Mutations in a nanobody designed against a bacterial type 11 methyltransferase

Target, methyltransferase type 11: MSGDTADPDYADRLEHAQRVWWKRVVPVQLPYQLHLRRQRLGRTLDVGCGIGRNLRTLGPGSVGVDHNQAAVTYARGLGFDAMTVDEFLANDRAQPAAFDSILLAHVIEHMARPDAEALLRTYLPYLKTGGTVFFICPQERGYASDPTHVWFATGDDLFQLSRTVDLEPQRAWSFPFPRRAGKFFVYNEFCVRATKP

Starting nanobody (numbered sequentially along the chain): QVQLQESGGGLVQAGGSLRLSCAASGTILRIREMGWYRQAPGKEREFVAAINSNGKTEYADSVKGRFTISRDNAKNTVYLQMNSLKPEDTAVYYCAVAVEDDGNYNFERYWGQGTQVTVSS

Co-folded model of the target and the binder:
Amino acid sequence: MSGDTADPDYADRLEHAQRVWWKRVVPVQLPYQLHLRRQRLGRTLDVGCGIGRNLRTLGPGSVGVDHNQAAVTYARGLGFDAMTVDEFLANDRAQPAAFDSILLAHVIEHMARPDAEALLRTYLPYLKTGGTVFFICPQERGYASDPTHVWFATGDDLFQLSRTVDLEPQRAWSFPFPRRAGKFFVYNEFCVRATKP
Amino acid sequence: QVQLQESGGGLVQAGGSLRLSCAASGTILRIREMGWYRQAPGKEREFVAAINSNGKTEYADSVKGRFTISRDNAKNTVYLQMNSLKPEDTAVYYCAVAVEDDGNYNFERYWGQGTQVTVSS
């Protein structure tokens, strides 16, 4: 803090943290990358993609969407297929049933439940019948670490959210450690898969 | 492994009632949620009702006030009391149960084979 006079911008903070993380702790990120790859999401619409952290791991033809123009610009600079919400909705890739999966990684906790419902209803038309929605949300320690979090969404809450938007929730689990670690380990996550009928 | 046994379906006249049951058996550590879905011919499967481990219920708008979900935790059984049945309630009704398979927040949804409910006019 004391020597750093820059960085009021959320995208700049994400860029700095991700670059430092990438250079210094790449082996620590590997379990999360492998876990995401193991989900076999196929061509994925990464909603709330930020600066493209997950796009590196997602399948061919995957697209990232984010509200933040600076984050999108940064992700494009890294070679990822990212665009703003408005760009996506006007883009030829925004076709009904175009994607095998939708990824919502660390997005839902930033909004109240009605807004999460609206977000899902916006993007669900682009998901194939039988396609997957994959949710990732922080557990207690990670949730408490960021003052922008407004909804502590558990696996049970994500099951309810899924039903509300006519998805069929299928599985929930804790990653990378057992559920009890969520109170102590900042990167312990709730993971939920749901299917579009 | 978890097995679901549905019962209580059948033919009933409009305005009538049916009670569906679904018993869960097998290796069950904790049931997180029990519920019912239905699928009418040519339509997508849709949510009907759910009850969580705390006894809180949720209903689809189309069945509120007519259907009541309940559970018997001692028997691992969920019930759907369906009153004031309408022809549009005709569907295959599926039991769905989310079972925690260990104490570490790993739970998966299991589906029954479905039971036919037919409401004649």

All structures and outcomes described here were computed, with scoring at the predicted interface, and none was measured.

Candidate 1 changed the starting nanobody from N to F at position 52 in CDR2, and from N to D at positions 104 and 106 in CDR3. N52 had grazed target Q160, N104 had rested on target P178, and N106 had brushed target A172, W173 and S174. The combination was predicted to weaken binding greatly. No reliable bound structure emerged, so the loss could not be traced to any one mutation.

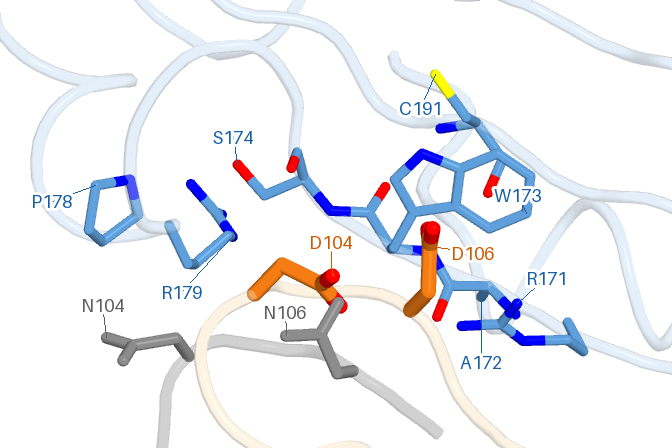
N to D at positions 104 and 106, overlaid on the parent's pose near target R171, W173 and P178, with old side chains gray, new ones orange and target residues blue. Each close-up shows one of several predicted models, with close polar atoms joined by dashes; a bond that most other predictions lack is treated as absent in the text.

Candidate 2 combined N to D at position 104, Y to A at position 105 and R to Y at position 109, all in CDR3. Y105 had hydrogen-bonded to target G155 and D156 and lain against target R179 and F190. R109 had hydrogen-bonded to the backbone of target P169 and Q170, close to the like charge of target R163. The candidate was inferior by the score, and its placement was uncertain. Losing the well-connected tyrosine ring may have contributed.

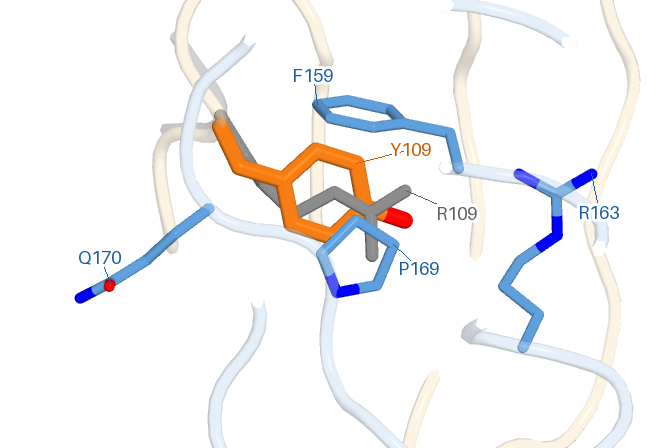
R to Y at position 109, with target F159, R163, P169 and Q170.

Candidate 3 carried only R to F at position 109, replacing the arginine that lay along target P169 and Q170. The modelled interaction got much weaker, with no dependable pose. In this parent, the arginine's hydrogen bonding may have mattered more than any repulsion from target R163.

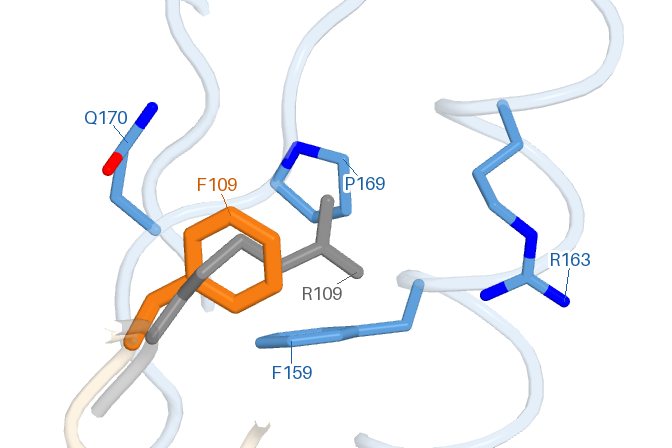
R to F at position 109, overlaid on the parent's pose beside target F159, R163 and P169.

Candidate 4 introduced E to I at position 58 in CDR2, Y to N at position 105 and E to P at position 108. E58 had formed a salt bridge with target R163, Y105 had reached from target D156 to F190, and E108 had leaned on target R171. The set was computed to be highly unfavorable and gave no trustworthy complex. The missing charges, the missing ring or proline's constraint on the CDR3 backbone could each have been responsible.

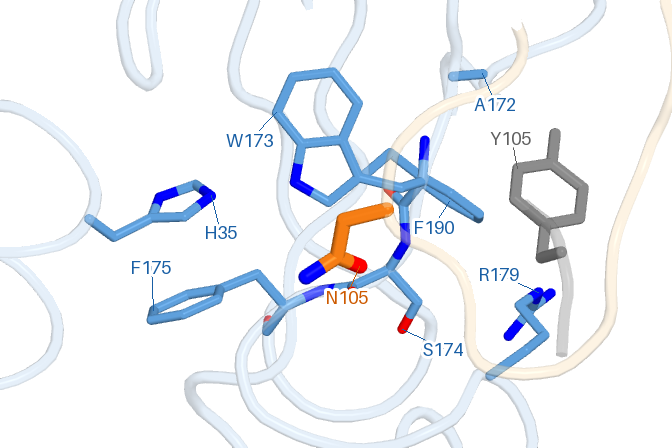
Y to N at position 105, overlaid on the parent's pose near target S174, R179 and F190.

Candidate 5 had N to D at position 104 alone, at the residue touching target P178. The modelled interaction was essentially unchanged. D104 kept that contact and added a hydrogen bond to the backbone of target R179, with no evident benefit. The starting design remained the parent.

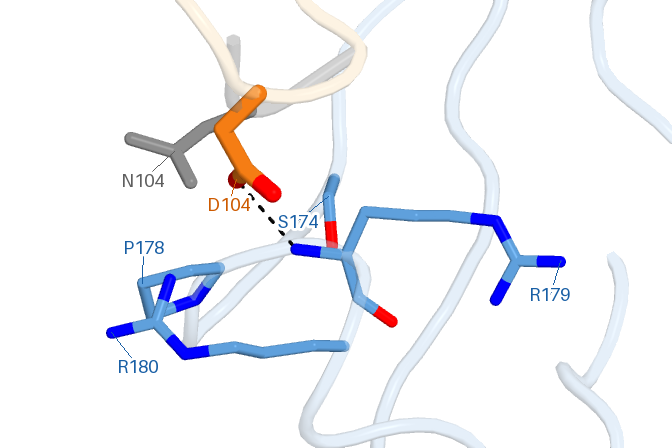
N to D at position 104, with target S174, P178, R179 and R180.

Candidate 6 paired R to H at position 32 in CDR1 with N to D at position 106. R32 had made a salt bridge with target D156, whereas N106 had only skimmed the target strand from A172 to S174. Together they were predicted to strengthen binding greatly, and this became the parent. H32 lay against target D156 and hydrogen-bonded to it, while D106 formed a salt bridge with target R171 and contacted target W173. Nanobody F107 also gained contact with target D156, although framework W111 left target E168. Matching an acid to the basic target strand plausibly helped, but neither mutation was tested alone.

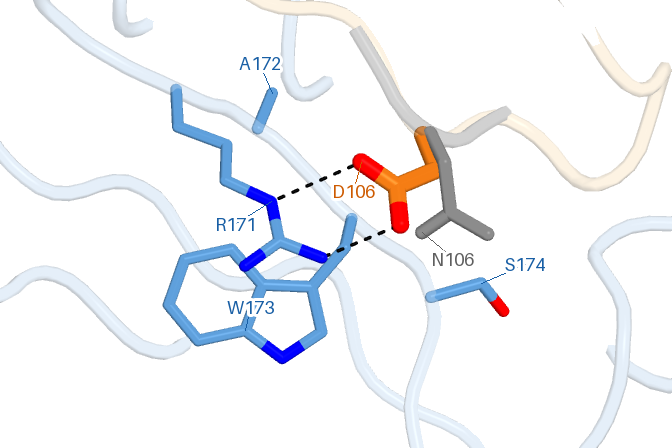
N to D at position 106, with target R171, A172, W173 and S174.

Candidate 7 made the mutations E to G at position 58 and D to V at position 106. In the new parent, E58 had paired with target R113 and R163 and hydrogen-bonded to target Q160, and D106 had paired with target R171. This was expected to hurt considerably. G58 made no lasting contact, and V106 retained only target W173. Nanobody E108 took up a salt bridge with target R171, and nanobody R109 replaced framework R45 as the partner of target E168. These shifts apparently did not make up for removing two acids that faced arginines.

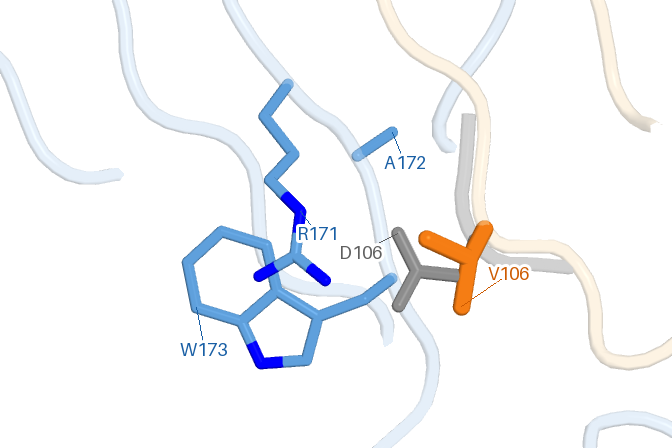
D to V at position 106, with target R171, A172 and W173.

Candidate 8 comprised H to N at position 32, E to T at position 33 and R to F at position 109. H32 had engaged target D156, E33 had formed a salt bridge with target R163, and R109 had adjoined target P169 and Q170. The result was far inferior by the score, with no well-defined binding mode. Disturbing both CDR1 contacts may have been costly, though the change at position 109 confounded that reading.

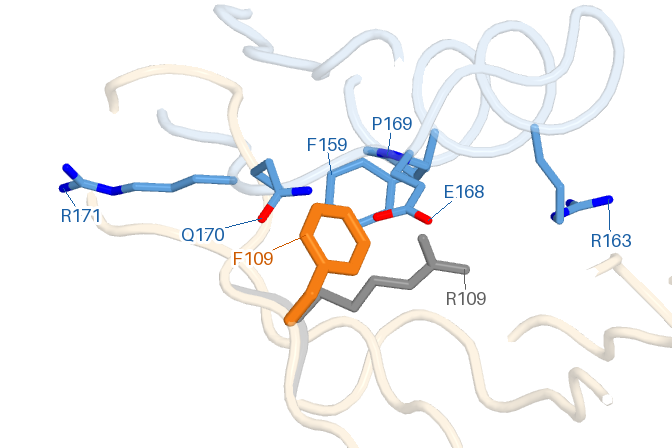
R to F at position 109, overlaid on the parent's pose among target F159, R163, P169 and Q170.

Candidate 9 joined Y to Q at position 105 with R to F at position 109. Y105 had contacted target G155, D156, S174, R179 and F190, and R109 had shared a backbone hydrogen bond with target Q170. Predicted binding weakened sharply, and the nanobody could not be placed reliably. Glutamine can hydrogen-bond but lacks tyrosine's broad flat surface, which may have been part of the cost.

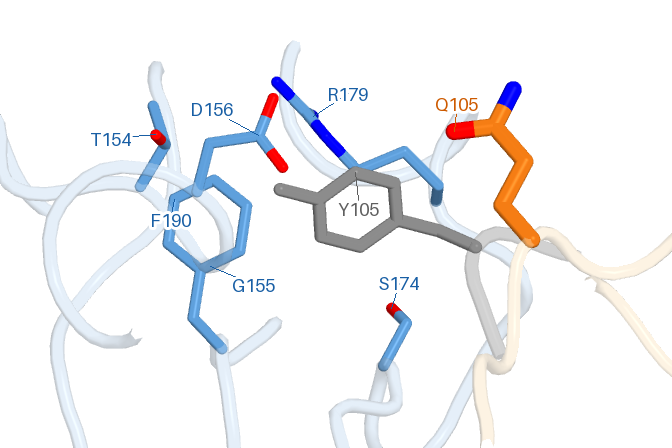
Y to Q at position 105, with target G155, D156, R179 and F190.

Candidate 10 contained E to H at position 58, Y to K at position 105 and R to H at position 109. E58 had faced target R113 and R163, Y105 had lain against target R179 and F190, and R109 against target P169. The mutations were computed to be strongly unfavorable, leaving the pose unresolved. Removing an acid and adding a lysine near target arginines probably made a poor electrostatic match.

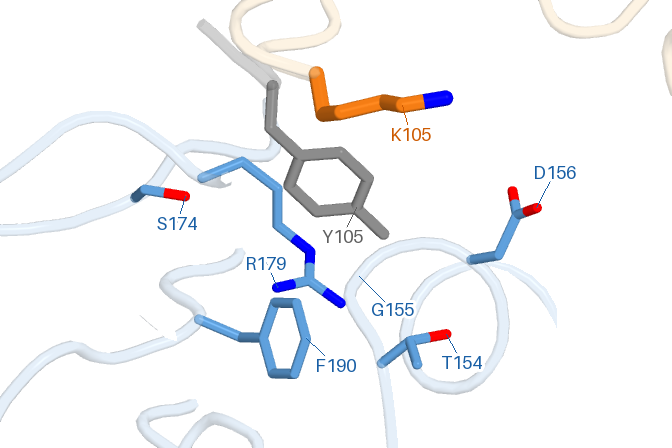
Y to K at position 105, with target D156, S174, R179 and F190.

Candidate 11 returned to N to D at position 104, now in the parent carrying H32 and D106, where N104 still sat against target P178. This time the modelled interaction got stronger, and the candidate became the parent. D104 only lightly touched target S174, P178 and R179, so direct contacts did not explain the gain. Longer-range attraction to target R179 was a possibility, but the neutral result of candidate 5 suggested that any benefit depended on the rest of the nanobody.

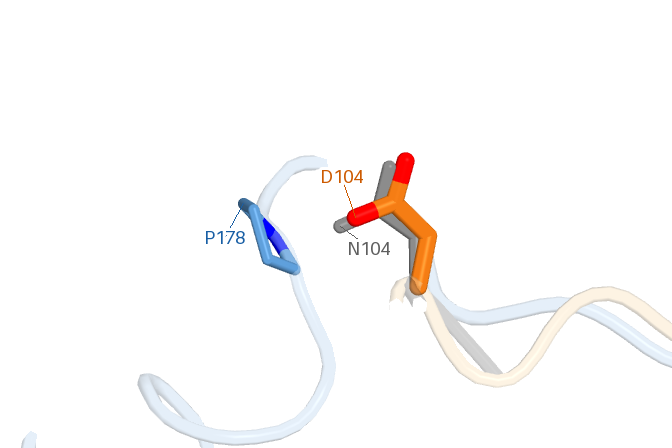
N to D at position 104, with target P178.

Candidate 12 brought together A to T at position 50 in CDR2, Y to F at position 105 and D to N at position 106. A50 had abutted target R163, Y105 had hydrogen-bonded to target G155 and D156, and D106 had paired with target R171. These were expected to hurt badly, and no credible complex was obtained. Although conservative, they removed a hydroxyl and a charge from CDR3 and added bulk beside target R163, any of which might have mattered.

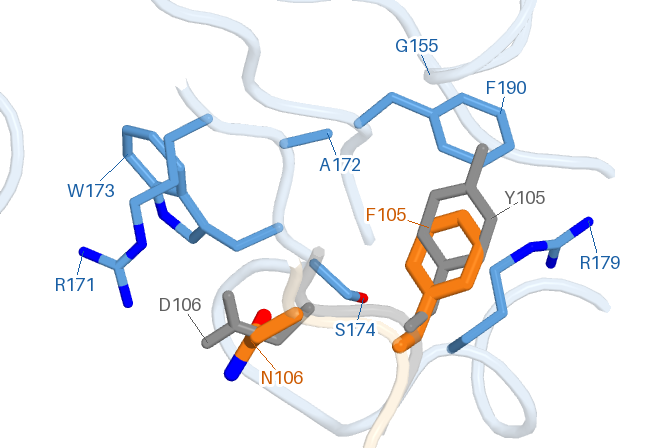
Y to F at position 105 and D to N at position 106, with target G155, R171, W173, R179 and F190.

Candidate 13 consisted of E to I at position 33, D to E at position 106 and F to Y at position 107. E33 and D106 had formed salt bridges with target R163 and R171, respectively, and F107 had nestled among target G155, D156, F159 and A172. The modelled interaction became far weaker and the pose uncertain. Possible causes included the lost charge at position 33, a longer acid fitting poorly at 106, and a hydroxyl crowding the site at 107.

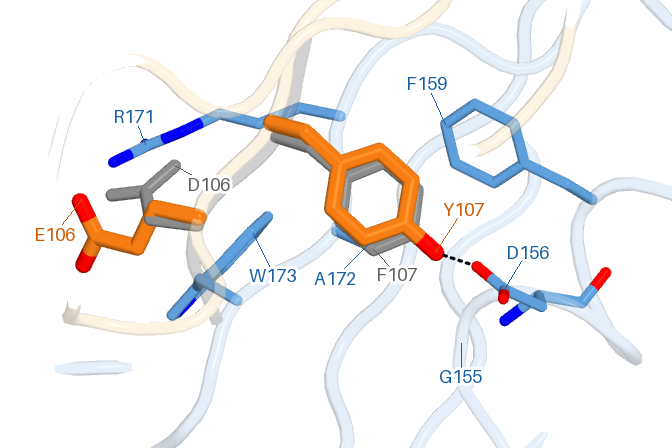
D to E at position 106 and F to Y at position 107, with target F159, R171, A172 and W173.

Candidate 14 had the single mutation N to F at position 52, where the asparagine had scarcely reached target Q160. It was predicted to weaken binding. F52 settled against target F159, Q160 and R163, and framework Y37 gained a hydrogen bond to target R163. However, nanobody A50 lost contact with that arginine, E58 lost its salt bridge to it, and framework R45 lost its salt bridge to target E168. In this parent, the ring seemed to disrupt more than it added.

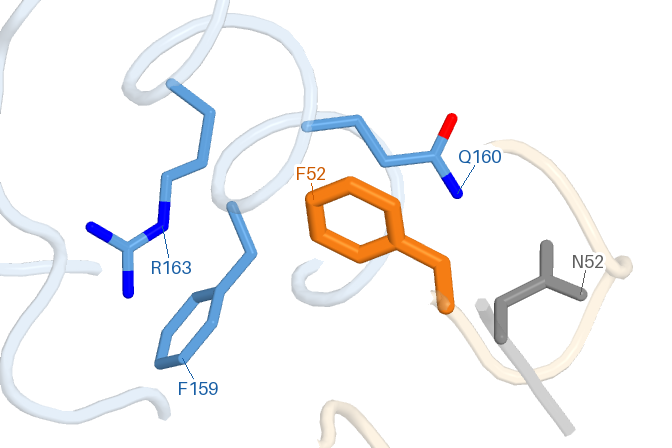
N to F at position 52, with target F159, Q160 and R163.

Candidate 15 combined N to F at position 52, S to G at position 53 and R to F at position 109. N52 had been at the edge of target Q160, S53 had made no persistent contact, and R109 had lain along target P169 and Q170, near target R163. The combination was computed to be favorable and replaced the parent. F52 again met target F159, Q160 and R163, F109 contacted target F159 and P169, and G53 stayed clear of the target. Nanobody Y37 hydrogen-bonded to target R163 and nanobody K56 reached target Q160. Nanobody E58 still touched target R163 without a salt bridge, while A50 and A98 lost their contacts.

Each phenylalanine had been unfavorable alone in an earlier parent, so the gain probably depended on context. The two rings may have cooperated around target F159, with a positive charge removed near target R163 and glycine perhaps letting CDR2 adjust. Their separate contributions were not resolved.

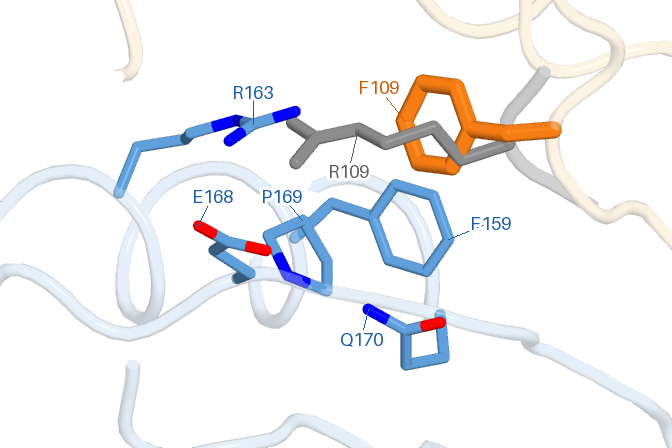
R to F at position 109, with target F159, R163, E168, P169 and Q170.

Candidate 15 was the best design overall, far superior to the start by the score and with a confidently predicted interface. It carried H32, F52, G53, D104, D106 and F109.

Final nanobody: QVQLQESGGGLVQAGGSLRLSCAASGTILRIHEMGWYRQAPGKEREFVAAIFGNGKTEYADSVKGRFTISRDNAKNTVYLQMNSLKPEDTAVYYCAVAVEDDGDYDFEFYWGQGTQVTVSS

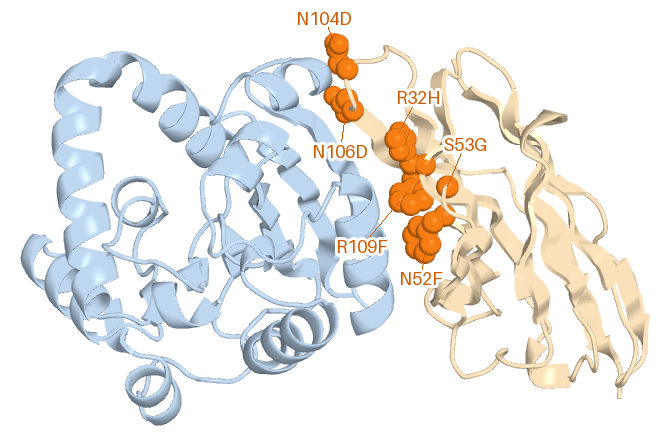
The final complex, with the target pale blue, the nanobody pale orange and side chains that differ from the start shown as orange spheres.

The predictions favored a binder that met the target's arginines with acids and its nonpolar surface with aromatic rings. In CDR3, this meant Y105 spanning target G155, D156, R179 and F190, a short acid at 106 for target R171, and F107 against target F159 with a backbone hydrogen bond to target A172. Elsewhere, nanobody E33, Y37, F47 and E58 surrounded target R163, a polar H32 engaged target D156, and framework R45 paired with target E168. An acid at 104 helped only once H32 and D106 were present, and phenylalanines at 52 and 109 were favored only together, alongside G53. The changes to avoid were either phenylalanine on its own, replacement of Y105, and loss of the acids at 33, 58 or 106, although the evidence on the tyrosine and these acids came entirely from candidates with several mutations.